# Side-chain replacements at a nanobody interface with an Hpt domain

The binder covers a helical surface of an Hpt domain-containing protein from uncultured Tateyamaria sp., where nonpolar side chains lie among polar and charged ones.

Target sequence: MTQDLIDTATYTELCDAMGADFVAELVNTFLEDAPNMIAALKLGASNGDVDAYRRAAHSIKSNAEVFGAAPLAKQAREMELTGLPVANPPIPTLEAIYADTVRCLRALRDA

Starting nanobody: QVQLVESGGGLVQAGGSLRLSCAASGFGGDILIVAWYRQAPGKEREWVAAILTSAGRTKYADSVKGRFTISRDNAKNTVYLQMNSLKPEDTAVYYCYVFQNDFYWGQGTQVTVSA

Modelled complex:
């Protein structure tokens, strides 16, 4: 389950190429930025701001791709491509995947 | 096909400045990370600075924070490292690093800072 959230081969290759200290900085940057990206997504949805919603989804997707966080990237890509729906934007689904992704990233950073 | 070309290295006196350039070509999609690394003789390669292209967020190693600035020009697909207040300890070969779906390294450019 946790290994399904992060492609560990991608993460390991990143560490081998760039060094564990650099990858830890990338993880810390993501953990700092992602709550703001999710907040922007929520705000865009509540305001009916389609552009803000798509931009936030794009940012989440791109950052998730850095670490091989495939389920998070996939969910964010679908939200970016489909745009803001009339009702029930799938933000709770994204948040659930994000919470699990954070747990996996912290475990990989701290190992 | 994929090429990274560093330039801008050279010899400079301590306290001086140099600007390194990394020109990227042949990439078929979004570049996710661009970074600079350096390697001094007899030492391990160390990270210097990085830019996360999606957020435009920059990060610096403590040894260069406040002196070096990484930036990019997306129209020219070029990343720069502005190096100010250079010290002899900054003497190294500087490498551009790019991550997309795989990682790519440049050939390196020599920076020499004399006392």
């Amino acid at each position: 389950m946790t290994q399904d959230l992060i492609d560990t081969a991608t993460y390991t290759e990143l560490c081998d190429a760039m060094g564990a200290d650099f990858v830890a900085e990338l993880v810390n940057t993501f953990l700092e930025d992602a709550p703001n990206m999710i907040a922007a997504l929520k705000l865009g949805a509540s305001n009916g701001d389609v552009d803000a919603y798509r931009r936030a989804a794009h940012s989440i997707k791109s950052n998730a791709e850095v670490f091989g966080a495939a389920p998070l990237a996939k969910q964010a890509r679908e939200m970016e491509l489909t745009g803001l729906p009339v009702a029930n934007p799938p933000i709770p689904t994204l948040e659930a995947i994000y919470a699990d992704t954070v747990r996996c990233l912290r475990a990989l950073r701290d190992a | 096909q994929v090429q990274l070309v560093e330039s801008g290295g050279g010899l400079v006196q301590a306290g001086g400045s140099l600007r390194l350039s990394c020109a990227a070509s042949g990439f078929g999609g979004d570049i996710l990370i661009v970074a600079w690394y350096r390697q001094a003789p007899g030492k391990e390669r160390e990270w210097v600075a990085a830019i996360l292209t999606s957020a435009g967020r920059t990060k610096y190693a403590d040894s260069v924070k406040g002196r070096f600035t990484i930036s990019r020009d997306n129209a020219k697909n070029t990343v720069y490292l502005q190096m100010n207040s250079l010290k002899p300890e900054d003497t190294a070969v500087y490498y551009c690093y790019v991550f997309q779906n795989d990682f790519y390294w440049g050939q390196g450019t020599q920076v020499t800072v004399s006392a």

All structures, and all judgments of whether binding rises, falls or holds, are computed rather than measured. Each step modifies the incumbent, the best design so far, and is compared with it. Replaced residues belong to the binder and their contact partners to the target. Numbering is sequential along each chain and follows no antibody scheme.

## The CDR loops and the helical face

Step 1 combines L32→Y, R57→L and F99→I. In CDR1, L32 rests on target V66, which F99 of CDR3 grazes, while R57 of CDR2 lies against T29 and forms salt bridges with E32 and D33. Predicted affinity is lower. The variant cannot be placed reliably, but leucine cannot keep those salt bridges, which may contribute.

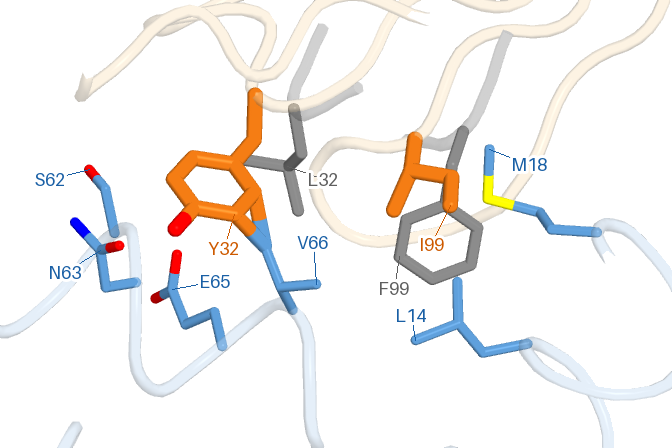
L32→Y and F99→I near target M18, E65 and V66, with old side chains gray, new ones orange and target residues blue. These views use one predicted model apiece and draw its polar contacts as dashes; the text follows the consensus of the predictions, so the two can differ.

Step 2 makes T53→S, R57→F and F103→Q. T53 has no stable partner, R57 pairs with target E32 and D33, and F103 covers A17. The variant has lower predicted affinity. Its pose is uncertain, so lost charge pairing is only a possible cause.

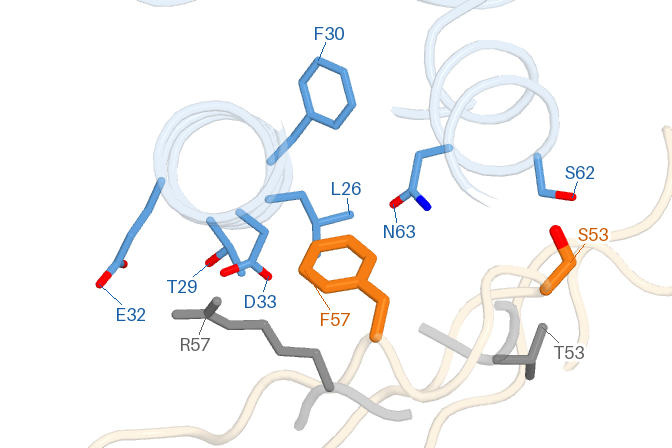
R57→F and T53→S near target T29, E32, D33 and N63.

Step 3 introduces I33→Y, S54→T, R57→K and F103→I. I33 sits against target M18, F22 and V66, S54 hydrogen-bonds to N63, R57 reaches E32 and D33, and F103 meets A17. Predicted affinity comes out lower. No dependable pose emerges, though tyrosine may be too bulky at position 33.

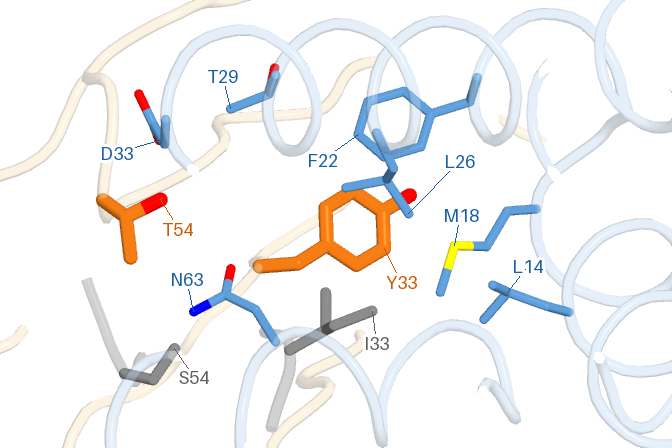
I33→Y and S54→T near target M18, F22 and N63.

Step 4 joins V34→M and A55→L to R57→F and F103→Q. V34 makes no lasting contact, A55 brushes target D33, and R57 and F103 have the partners just described. The result is lower predicted affinity, with a structure too uncertain to implicate any one replacement.

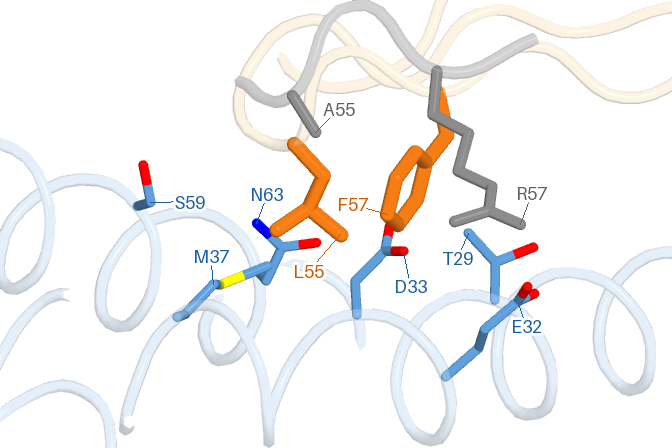
R57→F and A55→L overlaid near target T29, E32, D33 and N63.

Step 5 tests A35→E, S54→D and Y97→L. A35 grazes target M18, S54 bonds to N63, and Y97 lies over A17 and M18. Predicted affinity is lower, and the starting design remains the incumbent. The pose is unresolved, but a carboxylate beside nonpolar M18 could be costly.

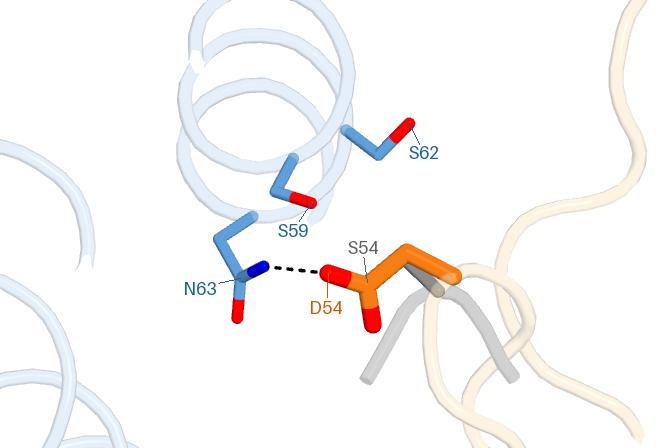
S54→D near target S59, S62 and N63.

## CDR2, CDR3 and the surface around target L26 and V66

Step 6 brings together L52→V, S54→A, A55→M and F99→R. L52 contacts target L26 and S54 bonds to N63, while A55 and F99 only skim D33 and V66, respectively. Predicted affinity is higher, and this variant becomes the incumbent.

M55 now nestles among target L26, T29, F30, V66 and F67, and R99 hydrogen-bonds to the backbone of E65 and V66. V52 touches L26 and V66, while A54 rests on S62 and bonds to N63 through its backbone. Binder L32 loses target V66, A50 loses F22, and R57 loses its salt bridge with E32. Filling a hydrophobic pocket with flexible methionine and adding backbone hydrogen bonds probably outweigh these losses, although no replacement is tested alone.

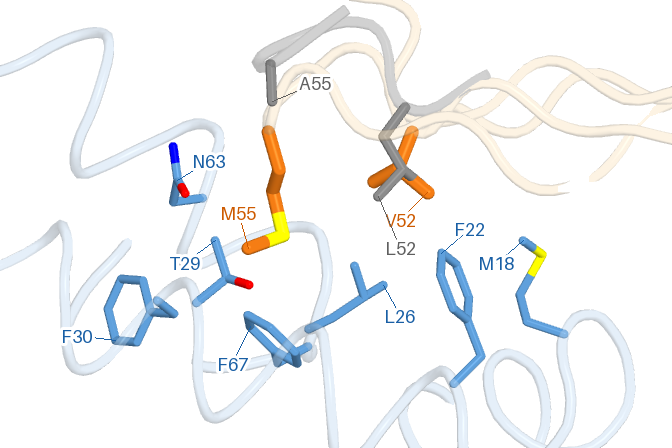
A55→M and L52→V overlaid near target L26, T29, F30 and F67.

Step 7 applies D30→P, L32→H and R57→S. In the incumbent, D30 forms a salt bridge with target K61 and a hydrogen bond with S62, and L32 touches E65. R57 pairs with E25, leans on L26 and bonds to T29. Predicted affinity is lower. H32 retains E65, but P30 and S57 scarcely reach the target, suggesting that the lost contacts go uncompensated.

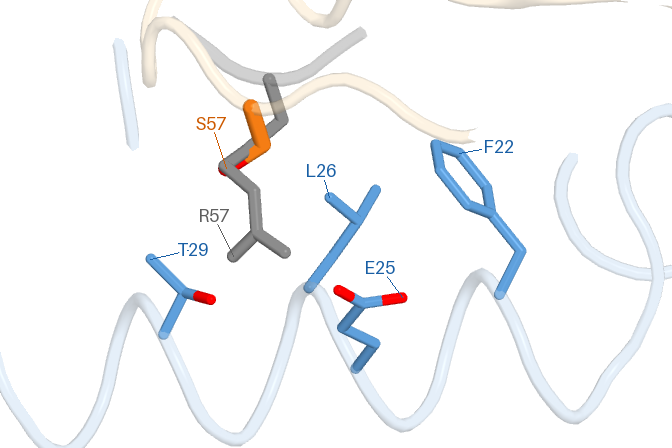
R57→S near target E25, L26 and T29.

Step 8 comprises D30→S, M55→Q and R99→H. D30 engages target K61 and S62, M55 fills the pocket, and R99 holds the E65 and V66 backbone. Predicted affinity is much lower. Without a trustworthy pose, a polar amide in the pocket and histidine's shorter reach are both plausible causes.

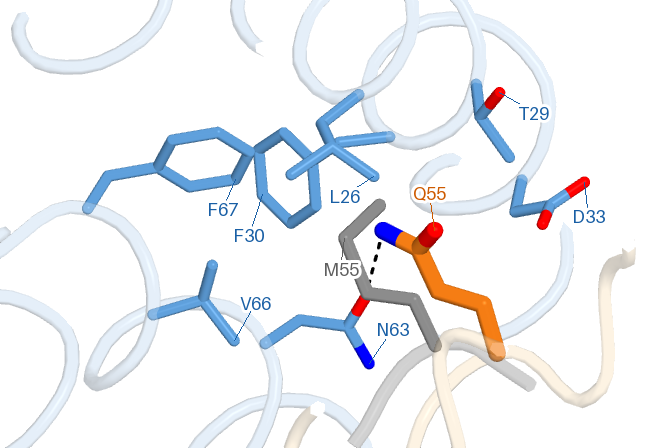
M55→Q near target L26, F30, V66 and F67.

Step 9 makes L32→D, M55→T, K59→P and Y97→L. L32 meets target E65, M55 occupies the pocket, K59 lies on F22, and Y97 hydrogen-bonds to E13. Much lower predicted affinity follows, and the binding geometry is unclear. Threonine may underfill the pocket, aspartate may repel E65, and proline may distort the binder's strand.

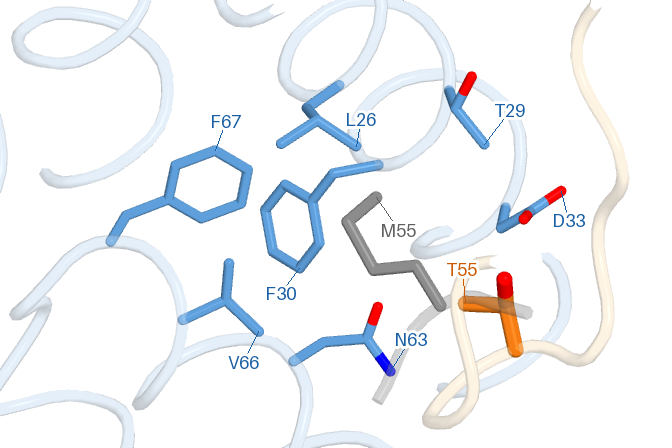
M55→T near target L26, T29, F30 and F67.

Step 10 tries V52→T, R57→F and R99→K. V52 contacts target L26 and V66, R57 spans E25, L26 and T29, and R99 bonds to the E65 and V66 backbone. Predicted affinity is lower. F57 rests on L26 and T29, and binder A50 and F103 gain contacts, but T52 and K99 only graze the target. Lysine's charge apparently does not substitute for arginine's branched hydrogen-bonding group.

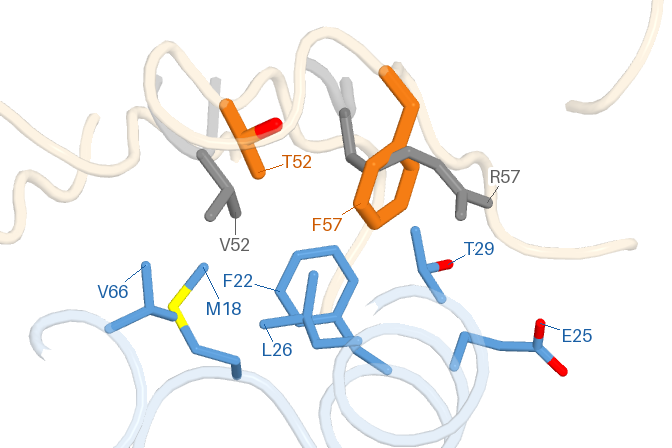
R57→F and V52→T near target F22, E25, L26 and T29.

Step 11 combines L32→A, Y97→R and R99→K, at residues that respectively touch target E65, bond to E13 and bond to the E65 and V66 backbone. The variant shows lower predicted affinity. R97 and binder F103 settle against A17, but A32 and K99 make only glancing contact, and binder R57 loses its salt bridge. The missing backbone bonds are again a likely factor.

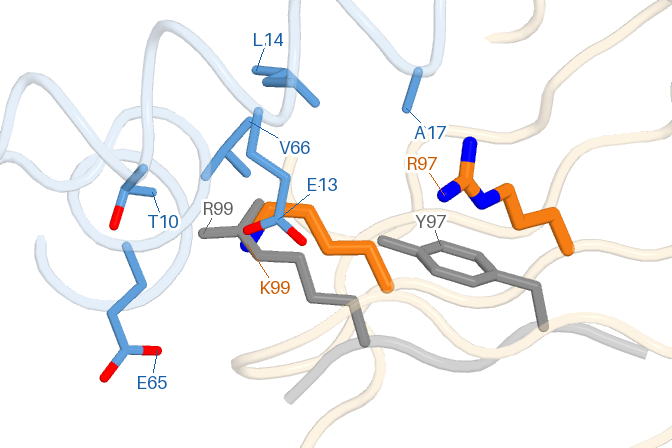
R99→K and Y97→R near target E13, A17, E65 and V66.

Step 12 pairs M55→D with R99→K, changing the pocket residue and the partner of the target's E65 and V66 backbone. Predicted affinity is much lower, and no reliable pose is found. Because other variants with K99 suffer less, burying a charge at position 55 is probably the larger penalty.

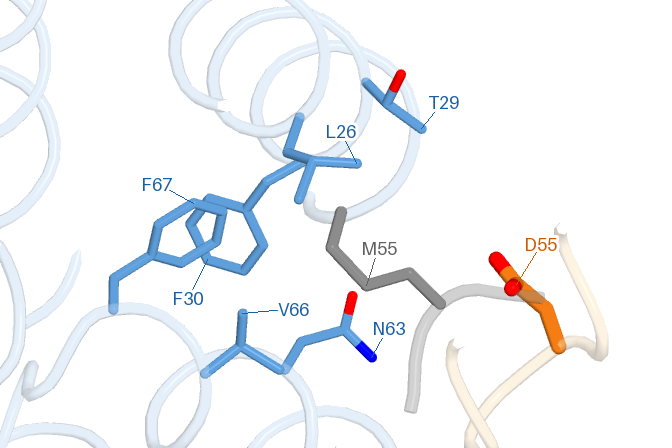
M55→D overlaid near target L26, F30, V66 and F67.

Step 13 introduces D30→L, V52→D, R57→F and Y97→F. D30 and R57 form salt bridges with target K61 and E25, V52 touches L26 and V66, and Y97 bonds to E13. Predicted affinity is far lower. The placement is doubtful, but removing polar partners while setting a charge against nonpolar surface could account for this.

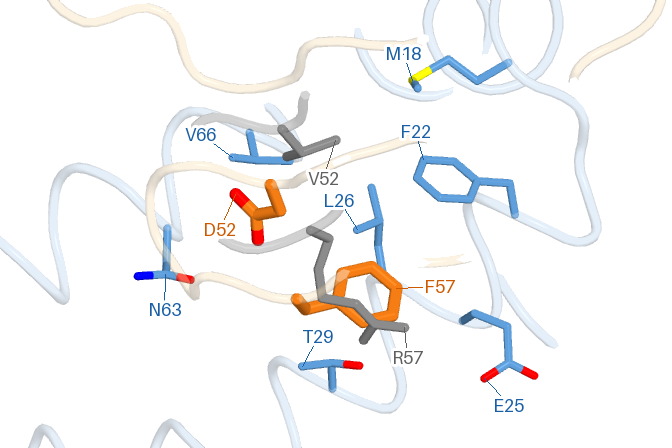
R57→F and V52→D near target F22, E25, L26 and V66.

Step 14 makes R57→V and N101→D. R57 engages target E25, L26 and T29, whereas N101 has no regular partner. Predicted affinity is higher, and both replacements pass into the incumbent. V57 lies against F22 and L26, binder L32 regains target V66, and D101 forms no lasting contact. A compact nonpolar side chain seems to repay the lost salt bridge, though an indirect effect of D101 cannot be excluded.

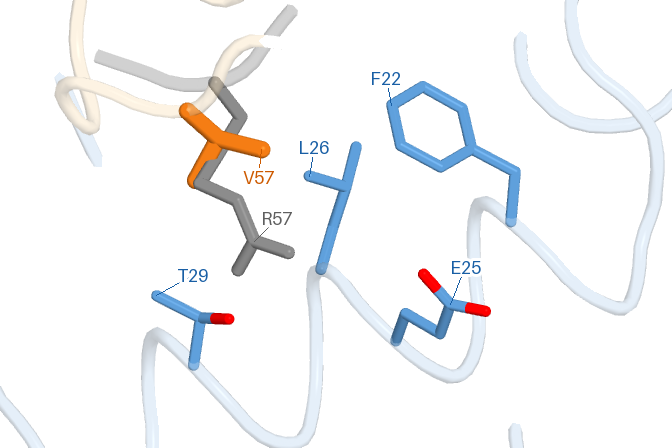
R57→V near target F22, E25, L26 and T29.

Step 15 tests L32→I, M55→Q, Y97→T and R99→A. L32 and R99 both engage target E65 and V66, M55 fills the pocket, and Y97 now rests on A17. The outcome is much lower predicted affinity. The binder shifts, bringing its T97 and Y37 onto target M18. Q55 hydrogen-bonds to N63 and the L26 backbone, I32 hardly reaches V66, and A99 disengages. The new polar bonds appear not to replace pocket packing and the arginine anchor.

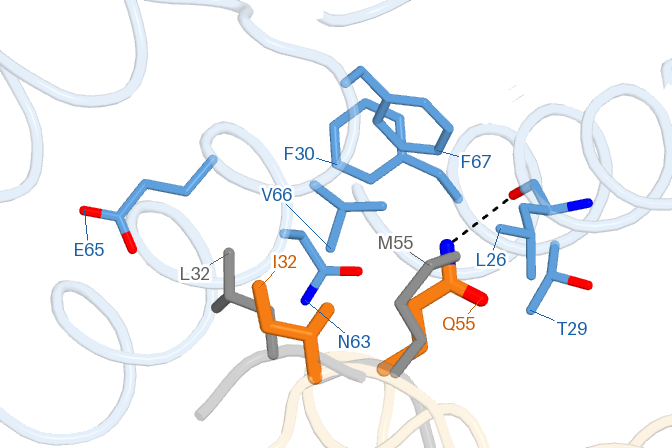
M55→Q and L32→I near target L26, T29, N63 and V66.

## The interface edges near target E13 and E25

Step 16 pairs G29→E with F103→Q. G29 has no stable contact, and F103 lies against target E13. Predicted affinity is essentially unchanged, so the incumbent stays. E29 finds no partner, Q103 brushes E13 and A17, and binder V57 loses target F22. The aromatic ring at position 103 seems dispensable.

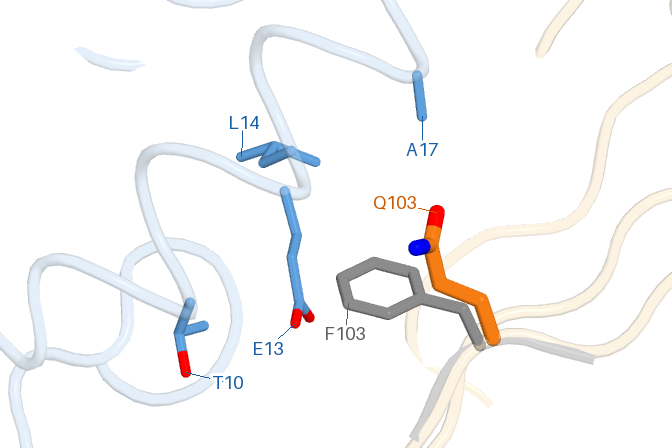
F103→Q near target E13, L14 and A17.

Step 17 combines T58→I, D102→R and F103→Q. T58 lacks a steady partner, D102 sits near the like-charged target E13, and F103 touches that same glutamate. Predicted affinity is higher, making this the incumbent. Q103 both touches and hydrogen-bonds to E13, while I58 and R102 make no persistent contact. Binder R99 keeps its backbone bonds but no longer leans on V66. Since F103→Q brings no gain alongside G29→E, relief of charge repulsion may contribute here.

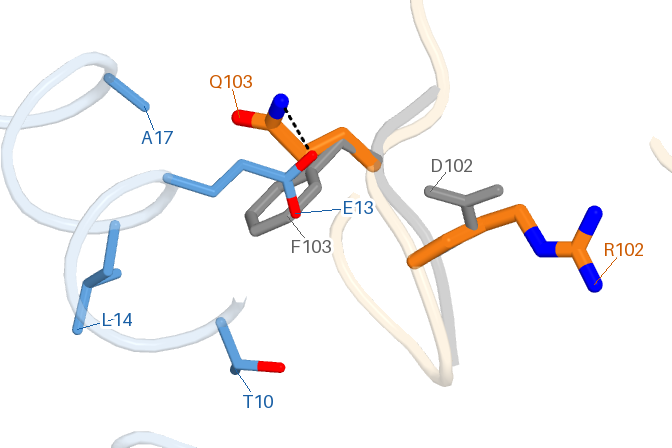
F103→Q and D102→R near target T10, E13 and A17.

Step 18 applies I31→P, V57→F and R99→H. I31 has no consistent contact, V57 covers target F22 and L26, and R99 bonds to the E65 and V66 backbone. Predicted affinity is much lower. F57 keeps valine's partners and adds E25, but neither P31 nor H99 engages the target, and binder D30 and L32 lose H58 and S62, respectively. Loss of the arginine bonds, perhaps with proline disturbing CDR1, is the likely explanation.

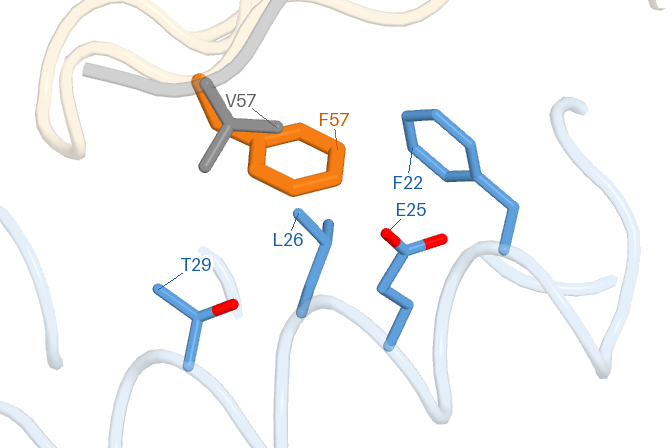
V57→F near target F22, E25, L26 and T29.

## The interface as a whole

The best design is that of step 17, with a confidently modelled interface and much higher predicted affinity than the start. It carries L52→V, S54→A, A55→M, R57→V, T58→I, F99→R, N101→D, D102→R and F103→Q.

Final nanobody: QVQLVESGGGLVQAGGSLRLSCAASGFGGDILIVAWYRQAPGKEREWVAAIVTAMGVIKYADSVKGRFTISRDNAKNTVYLQMNSLKPEDTAVYYCYVRQDRQYWGQGTQVTVSA

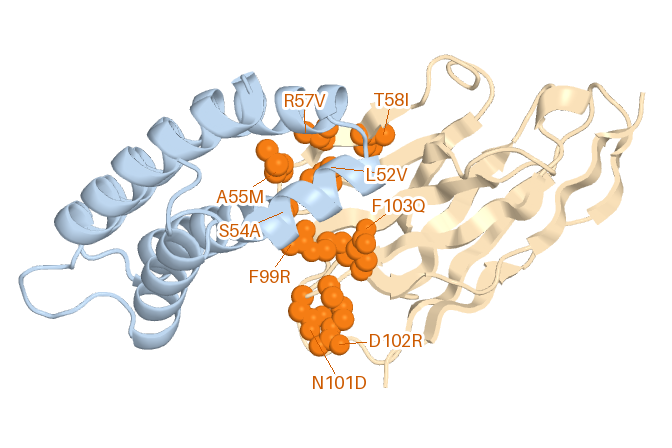
The final complex, with the target pale blue, the binder pale orange and side chains that differ from the start as orange spheres.

The predictions favor a nonpolar CDR2 surface: methionine at binder position 55 in the pocket lined by target L26, F30, V66 and F67, and compact valines at 52 and 57 over F22 and L26. Binder L32, Y37, W47, A54 and Y97 extend the packing. Around it, they favor arginine at 99 for the target's E65 and V66 backbone, aspartate at 30 for H58 and K61, lysine at 59 for E25, and a hydrogen-bonding glutamine at 103 for E13.

Because replacements come in groups, individual preferences remain inferences. The predictions weigh against polar or charged side chains at binder positions 52 and 55, against lysine, histidine or alanine at 99, and possibly against a negative charge at 102, beside target E13.